# Shaping a nanobody against ferrous iron transport protein A

The target is ferrous iron transport protein A (FeoA) from a TACK group archaeon, a small protein associated with iron uptake. The site combines a stretch near its N-terminus with its C-terminal end, a neighbouring loop and part of a helix.

Target sequence: MVEEVVPLSTMPAGSKGIIEQLSGGVGLTRRLMEMGMTAGTQVEVIRNDMGPIVVKTRGITIAIGRGMANHILVRKIM

Starting nanobody: QVQLQESGGGLVQAGGSLRLSCAASGSIPSNYSLTWYRQAPGKQREWVATMNSNGHKAYASSVEGRFTLSRDNAKNTVYLQMNSLKPEDTAVYYCNLYTRSASYWGQGTQVTVSS

Backbone model:
């Protein structure tokens, strides 16, 4: 089931979604794209506790700071 | 299973305030996000604000500074304090609880802001 969008920074560990859009300015958006965080990309949240958000995408695991993650809007999937 | 009950909607004049409640009952997982969405007639449902189980909060730019999330863990209830309301805030407000394995929706509560 496809749900509405939320910021990546608020997704619980174990949840999955598809990146819908990036909401920051040009520089932030370019940085996120260089990390592979582009619209249509599936992400799985591995850890979202007190520190950076750890996600798995396209077979690799990356850590994203909360500030950046607030600008990644993800459509939740089940 | 989780059940969600929204309350606190109503009719208010522009500039006024309302507090919405989303009370959760049932087997609530420890790791979740609770989200408020809203939908005005003829428009797509839009994201308003989210609080995760760790207490992290995020707000849509259209409501930031005016709306505030808070939580009462003893009552399993998340609140949306809506201040400085505008006619464009008129909508049915829905709460959603999202976990790794399931998504739950409340029935919605109508908020109407008159000019």
């Amino acid at each position: 089931m496809v749900e509405e969008v939320v910021p990546l920074s608020t997704m619980p560990a174990g949840s999955k979604g598809i990146i819908e859009q990036l909401s920051g300015g040009v520089g932030l958006t370019r940085r996120l794209m260089e990390m592979g965080m582009t619209a249509g990309t599936q992400v799985e949240v591995i850890r979202n506790d007190m520190g950076p958000i750890v996600v798995k995408t396209r077979g690799i695991t990356i850590a994203i700071g909360r500030g950046m993650a607030n600008h990644i809007l993800v459509r939740k999937i089940m | 299973q989780v059940q969600l009950q929204e309350s606190g909607g109503g009719l208010v004049q522009a500039g006024g305030s309302l507090r919405l409640s989303c009370a959760a009952s049932g087997s609530i997982p420890s790791n979740y996000s609770l989200t408020w969405y809203r939908q005005a007639p003829g428009k797509q449902r839009e994201w308003v604000a989210t609080m995760n189980s760790n207490g992290h909060k995020a707000y849509a730019s259209s409501v930031e500074g005016r709306f505030t999330l808070s939580r009462d863990n003893a009552k399993n209830t998340v609140y949306l304090q809506m201040n400085s309301l505008k006619p464009e805030d008129t909508a049915v407000y829905y709460c959603n609880l999202y976990t790794r394995s399931a998504s739950y929706w409340g029935q919605g509560t109508q908020v109407t802001v008159s000019s």

Numbering runs sequentially along each chain rather than following an antibody scheme. Every structure and binding effect here is computed by a prediction model, and none is measured.

At the start, the binder's CDR1 lies by target P12 and A13, CDR2 by target T10, N48, D49 and R66, and CDR3 by target P12, S15, K76 and M78. The binder's framework covers target E4, V6 and P7. Each trial modifies the running best and is compared with it.

## Trial 1: T50→L and N96→Y

Binder T50 in CDR2 rests against target T10, while binder N96 in CDR3 hydrogen-bonds to target K76. With both substitutions, the modelled interface deteriorates, leaving no reliable pose. Both replacements are larger, so crowding is plausible, as is loss of the bond to K76. The pair is not carried forward.

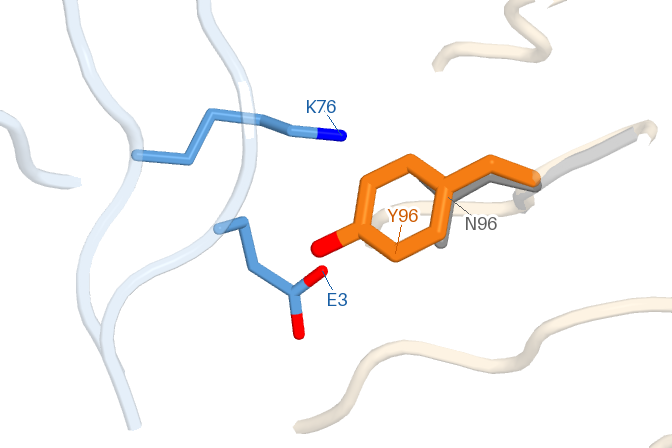
N96→Y overlaid on the earlier pose near target E3 and K76, with the old side chain gray, the new one orange and target residues blue. The close-ups each come from a single predicted structure, whose polar contacts are dashed; the discussion ignores those that don't recur across predictions.

## Trial 2: Y98→W

In CDR3, binder Y98 lies against target P12, S15, K76 and M78 and hydrogen-bonds to the backbone of K16 and I77. Tryptophan leaves predicted binding about the same. It contacts target V6, M11, P12 and K76, so new nonpolar packing may offset the lost hydrogen bonds. The running best keeps tyrosine.

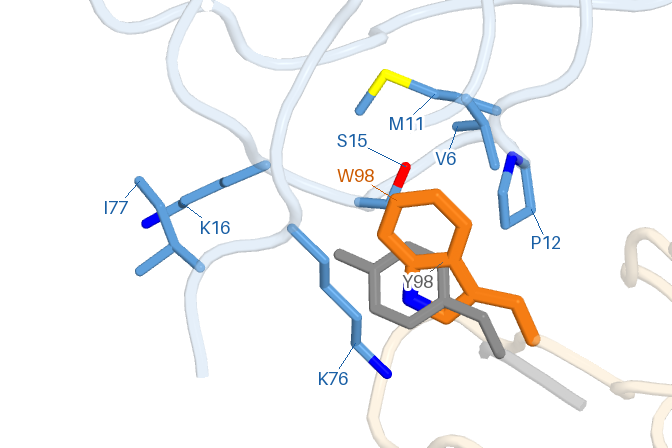
Y98→W among target V6, M11, P12, S15, K16, K76 and I77.

## Trial 3: N52→L

Binder N52 in CDR2 only grazes target S9, T10 and N48. Leucine is predicted to impair binding, and the model cannot place the variant with confidence. Such light contacts do not explain the result, and the substitution is set aside.

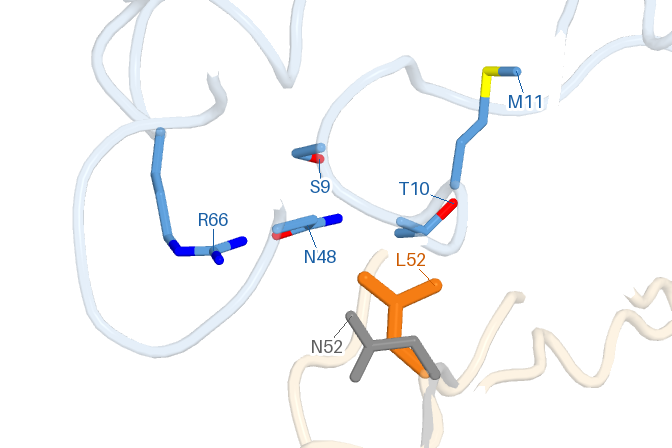
N52→L overlaid on the earlier pose near target S9, T10, N48 and R66.

## Trial 4: S33→R and Y98→R

Binder S33 in CDR1 brushes target T10 and P12, and binder Y98 sits between target P12 and K76. The modelled interface deteriorates with the arginines, and the pose becomes uncertain. Position 98 loses its ring and gains a positive charge near a lysine, while position 33 may be too cramped for arginine. Either could be responsible, and neither is kept.

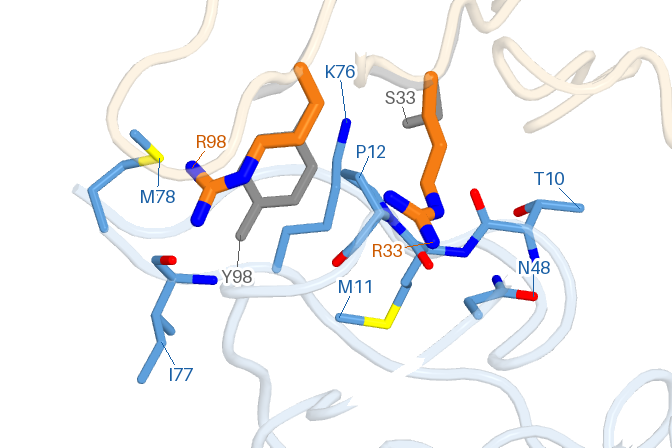
S33→R and Y98→R overlaid on the earlier pose near target T10, P12, K76 and M78.

## Trial 5: H56→Y and R100→S

Binder H56 in CDR2 leans on target R66 and hydrogen-bonds to it and to the backbone of target D49. Binder R100 in CDR3 contacts target G14. This pair is predicted to improve binding and becomes the running best.

Binder Y56 still lies against R66, but now also packs against target S9 and hydrogen-bonds to S9 and N70. Binder N54 picks up a bond to the D49 backbone, and binder S100 keeps the G14 contact. Tyrosine's longer reach is an attractive explanation, although removing the arginine could contribute too.

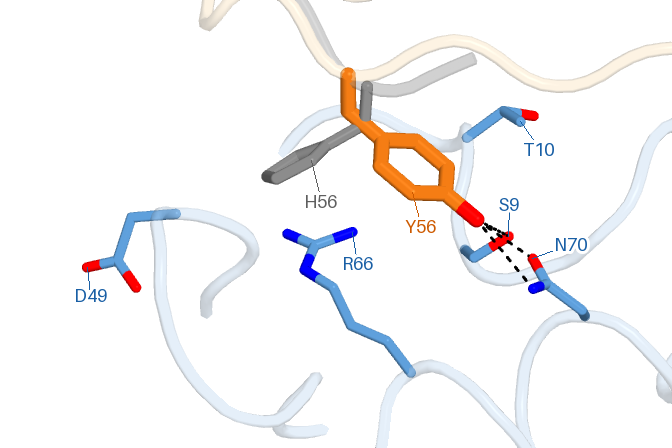
H56→Y beside target S9, T10, D49, R66 and N70.

## Trial 6: S103→W

Binder S103 in CDR3 sits against M78, the target's C-terminal residue. With tryptophan, the modelled interface deteriorates and no dependable pose emerges. A methionine neighbour might seem to invite more hydrophobic surface, but there is probably too little room for an indole. Serine stays.

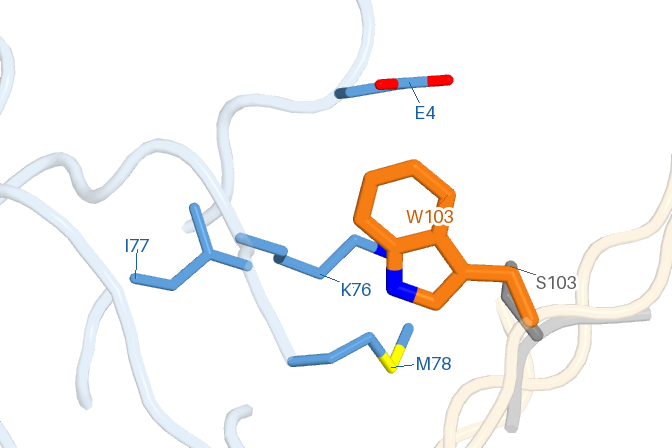
S103→W near target E4, K76, I77 and M78.

## Trial 7: Y98→F

Binder Y98 packs among target P12, S15, K76 and M78 and bonds to the backbone of K16 and I77. Removing its hydroxyl improves the modelled interface, so F98 enters the running best.

The ring retains P12, S15 and K76, though the backbone bonds and close M78 contact are gone. Binder R45 also settles against target E4. A buried hydroxyl has to repay the cost of shedding water, and this one may not have done so. Aromatic packing seems to matter more here than hydrogen bonding.

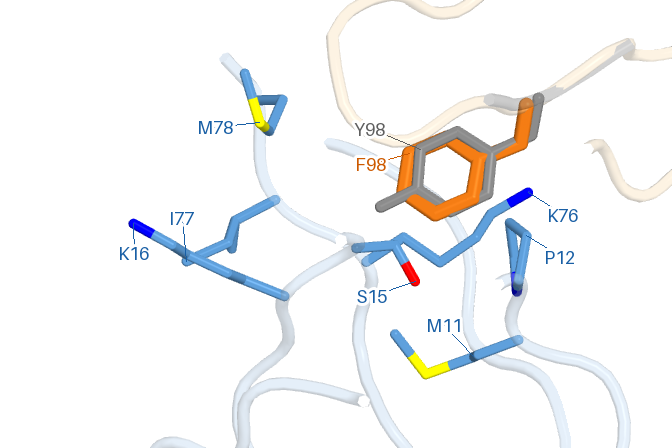
Y98→F among target P12, S15, K16, K76, I77 and M78.

## Trial 8: Y32→I and S33→T

In CDR1, binder Y32 has only slight contact with target P12, and binder S33 with target T10 and P12. The substitutions are predicted to impair binding severely, with no trustworthy pose, and are dropped. The old contacts hardly account for this. Adjacent β-branched residues might reshape the loop, but that is conjecture.

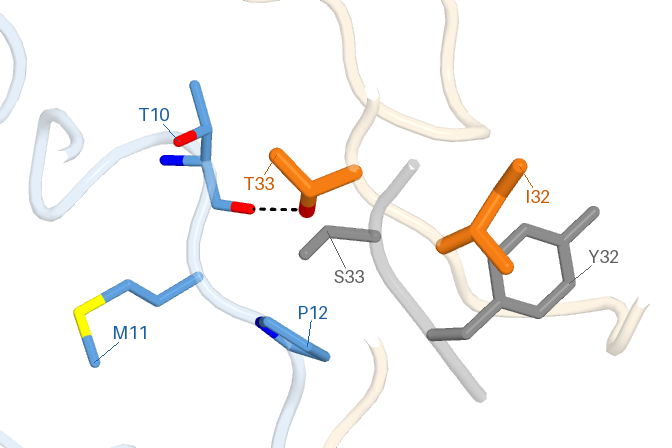
Y32→I and S33→T beside target T10, M11 and P12.

## Trial 9: N96→D and S101→I

Binder N96 hydrogen-bonds to target K76, and binder S101, further along CDR3, just reaches target M78. The modelled interface deteriorates sharply, and the binder's placement is uncertain. Aspartate could in principle pair with K76, but the acidic target E3 is also nearby. Isoleucine might instead disturb the loop. Both are discarded.

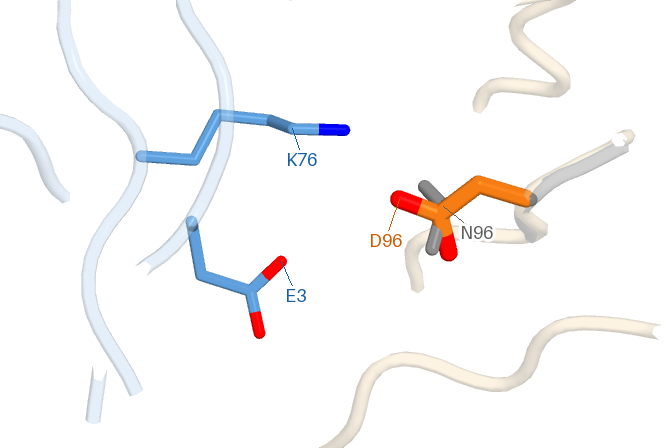
N96→D overlaid on the earlier pose near target E3 and K76.

## Trial 10: F98→I

The ring of binder F98 contacts target P12, S15 and K76. Isoleucine is predicted to impair binding greatly, and no confident placement remains. Because this substitution comes alone, it suggests that hydrophobicity is not enough. The site seems to need the breadth of a flat ring, which tyrosine, tryptophan and phenylalanine all supply. F98 stays.

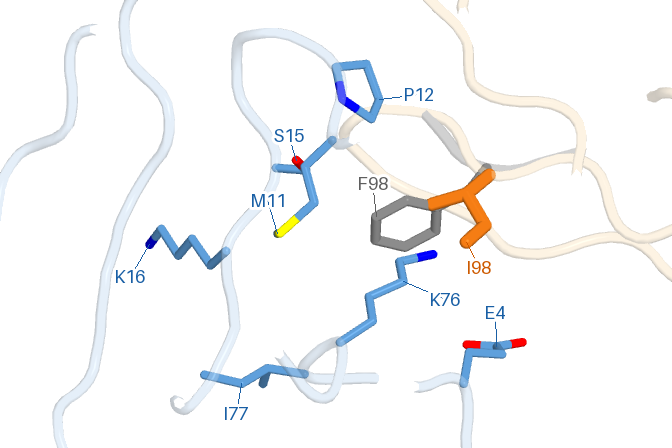
F98→I near target M11, P12, S15 and K76.

## Trial 11: Y56→F and F98→V

Binder Y56 packs against target S9 and R66 and bonds to S9 and N70, while binder F98 covers target P12, S15 and K76. Here the modelled interface deteriorates badly, without a reliable pose, and the running best is unchanged. Given the isoleucine result, valine at 98 could be sufficient cause, so little can be inferred about the Y56 hydroxyl.

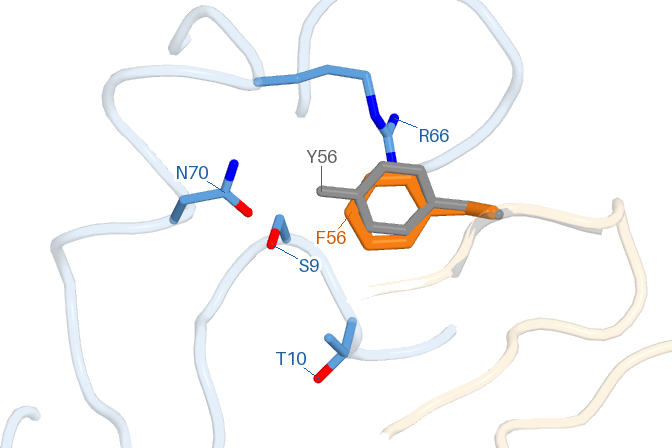
Y56→F overlaid on the earlier pose near target S9, T10, R66 and N70.

## Trial 12: S100→G

Binder S100 lies against target G14. Glycine is predicted to improve binding and is carried forward.

Binder G100 only skims target P12, S15, I77 and M78, but binder F98 now packs against M78. Elsewhere, binder N54 loses its bond to the target D49 backbone. The benefit is probably indirect: glycine allows backbone angles that other residues disfavor, which may help CDR3 seat its aromatic ring.

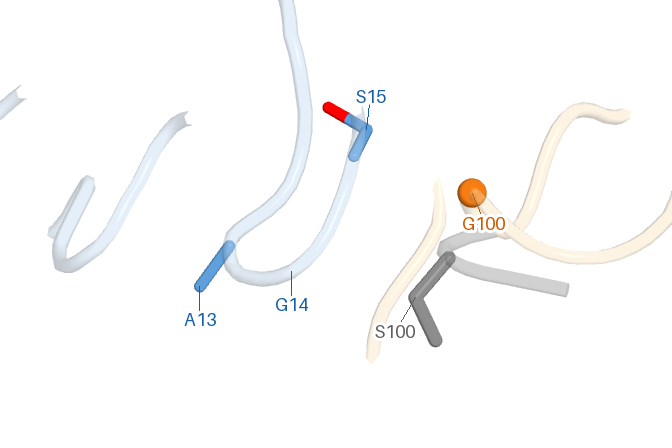
S100→G beside target A13, G14 and S15.

## Trial 13: F98→I and S101→Y

Binder F98 now contacts target P12, S15, K76 and M78, while binder S101 lightly touches M78. The modelled interface deteriorates steeply, and the pose is in doubt. Isoleucine at 98 was already damaging alone, and a ring at 101 evidently does not compensate. Neither substitution is retained.

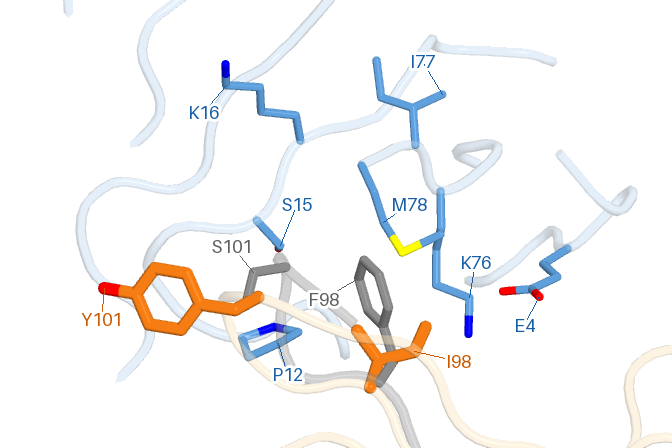
F98→I and S101→Y overlaid on the earlier pose near target P12, S15, K76 and M78.

## Trial 14: Y32→W and S33→L

Binder Y32 and S33 sit at the edge of target P12, with S33 also grazing target T10. Enlarging both is predicted to impair binding heavily and yields no credible pose. The extra bulk may crowd the target loop or distort CDR1, though the pair cannot show which residue is responsible. The running best stands.

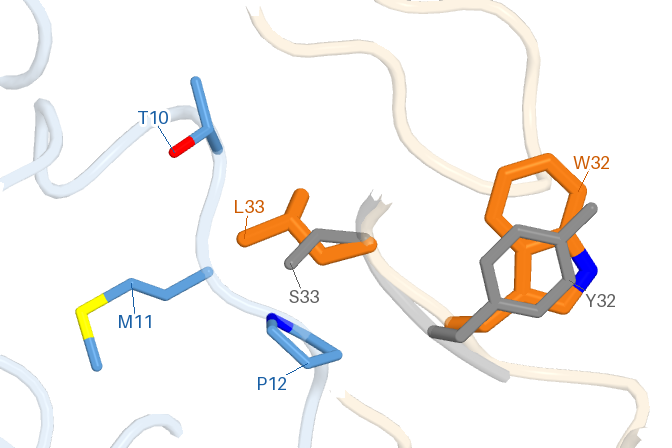
Y32→W and S33→L overlaid on the earlier pose near target T10, M11 and P12.

## Trial 15: T35→D

In the running best, binder T35 at the end of CDR1 makes only glancing contact with target V6 and K76. Aspartate makes the modelled interface deteriorate drastically, with no settled pose. A carboxylate beside valine would probably be costly to bury, and the nearby lysine apparently does not make up for that. Threonine is kept.

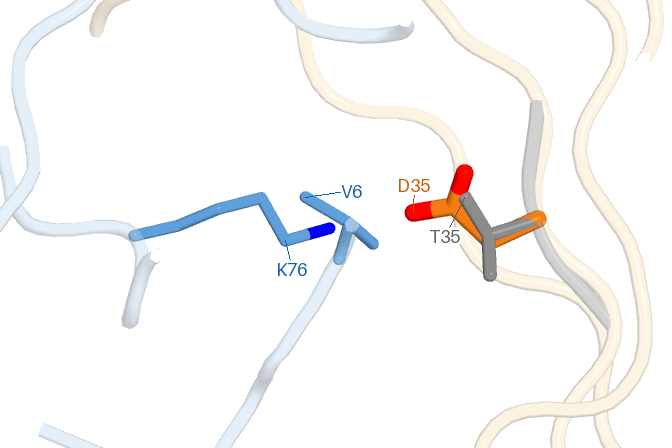
T35→D overlaid on the earlier pose near target V6 and K76.

## Trial 16: S33→N and N52→L

Binder S33 brushes target T10 and P12, and binder N52 by now packs against T10. Together, the substitutions improve the modelled interface and give a new running best.

Binder N33 hydrogen-bonds to the T10 backbone, and both it and binder L52 pack against P12. Binder T35 closes on target V6, binder Y37 bonds to the target V5 backbone, and binder F98 reaches target M11. Binder Y56 gives up its bond to target S9.

Leucine at 52 was unfavorable alone in trial 3, so its value appears to depend on context. N33 may hold the loop where leucine can meet the proline, but positions 56, 98 and 100 have also changed since then, and N33 has not been tried alone.

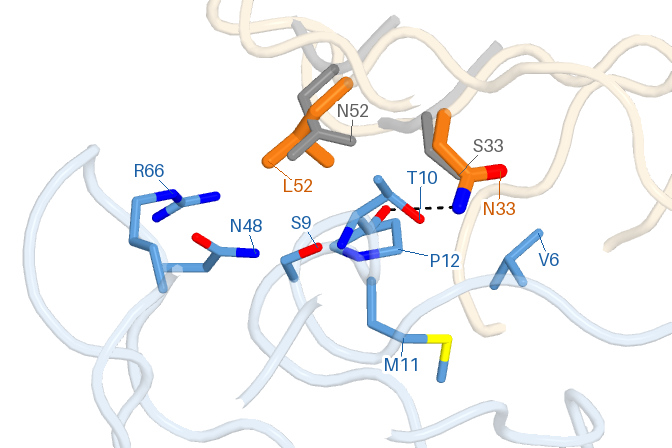
S33→N and N52→L near target V6, S9, T10, M11 and P12.

## Trial 17: T50→S and Y56→F

Binder T50 rests on target T10. Binder Y56 contacts target S9, T10, M50 and R66 and hydrogen-bonds to N70. These small trims are predicted to impair binding severely, and the model finds no convincing pose. One removes a methyl group near T10 and the other the hydroxyl that reaches N70, so either loss could matter. Both are rejected.

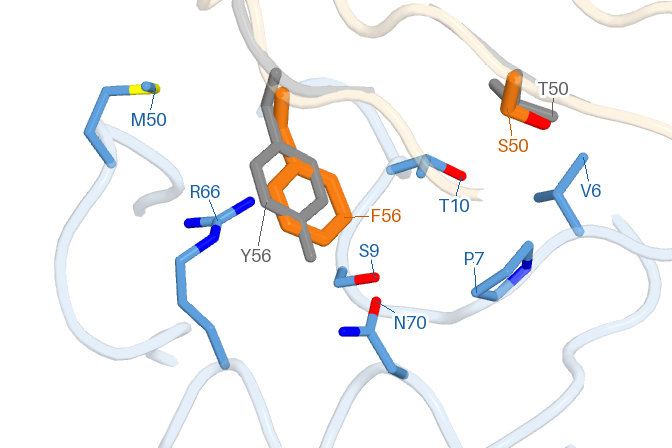
T50→S and Y56→F overlaid on the earlier pose near target S9, T10, M50, R66 and N70.

## Trial 18: N33→F and F98→D

Binder N33 bonds to the target T10 backbone and touches P12, while binder F98 packs among target M11, P12, S15, K76 and M78. The modelled interface deteriorates greatly, leaving the pose unresolved, and the pair is dropped. Phenylalanine cannot make asparagine's side-chain bond, and aspartate puts a charge where a ring was packed, so both plausibly contribute.

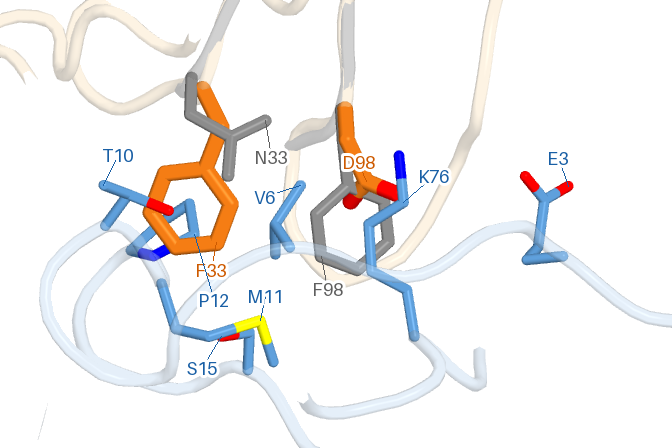
N33→F and F98→D overlaid on the earlier pose near target T10, M11, P12 and K76.

## The resulting design

The overall best is the design from trial 16, which differs from the start by S33→N, N52→L, H56→Y, Y98→F and R100→G. Its predicted binding is far better than the starting nanobody's, and its interface is modelled with confidence.

Final sequence: QVQLQESGGGLVQAGGSLRLSCAASGSIPSNYNLTWYRQAPGKQREWVATMLSNGYKAYASSVEGRFTLSRDNAKNTVYLQMNSLKPEDTAVYYCNLFTGSASYWGQGTQVTVSS

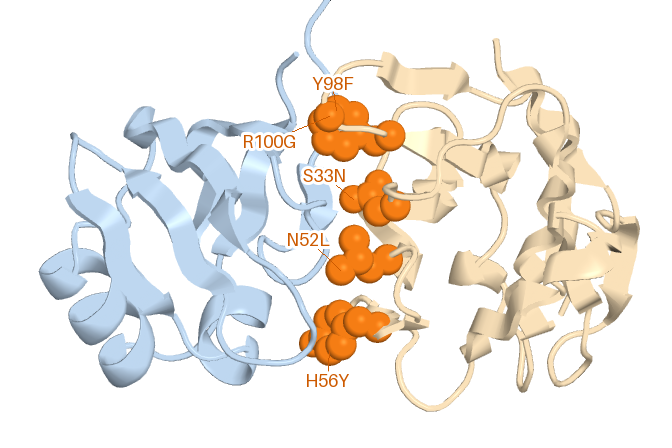
The whole final complex, with the target pale blue, the binder pale orange and side chains that differ from the start as orange spheres.

## What this target wants from a binder

The predictions favor an aromatic ring at binder position 98, packed among target M11, P12, S15, K76 and M78. Phenylalanine does best, while tyrosine and tryptophan are tolerated. Glycine at binder position 100 appears to help seat it.

Around target T10 and P12, they favor binder N33 and L52 as a pair, combining a backbone hydrogen bond with nonpolar cover for the proline. Binder T50 supports T10, and tyrosine at 56 lies along target R66 while bonding to N70, although the evidence for these positions comes from paired substitutions.

The remaining contacts come from retained residues. Binder N96 and Y37 bond to target K76, binder N31 and N54 bond to the backbone of target A13 and N48 respectively, and binder S103 meets target E3 and M78. Binder T35, Y37, R45, W47 and W105 cover the target's E4 to P7 stretch.

The predictions argue most directly against isoleucine at binder position 98, aspartate at 35 and tryptophan at 103. Less directly, they disfavor other non-aromatic residues at 98, replacing Y32 or N96, bulky residues at 33 and removing the Y56 hydroxyl. A light contact does not mean a position has room to spare.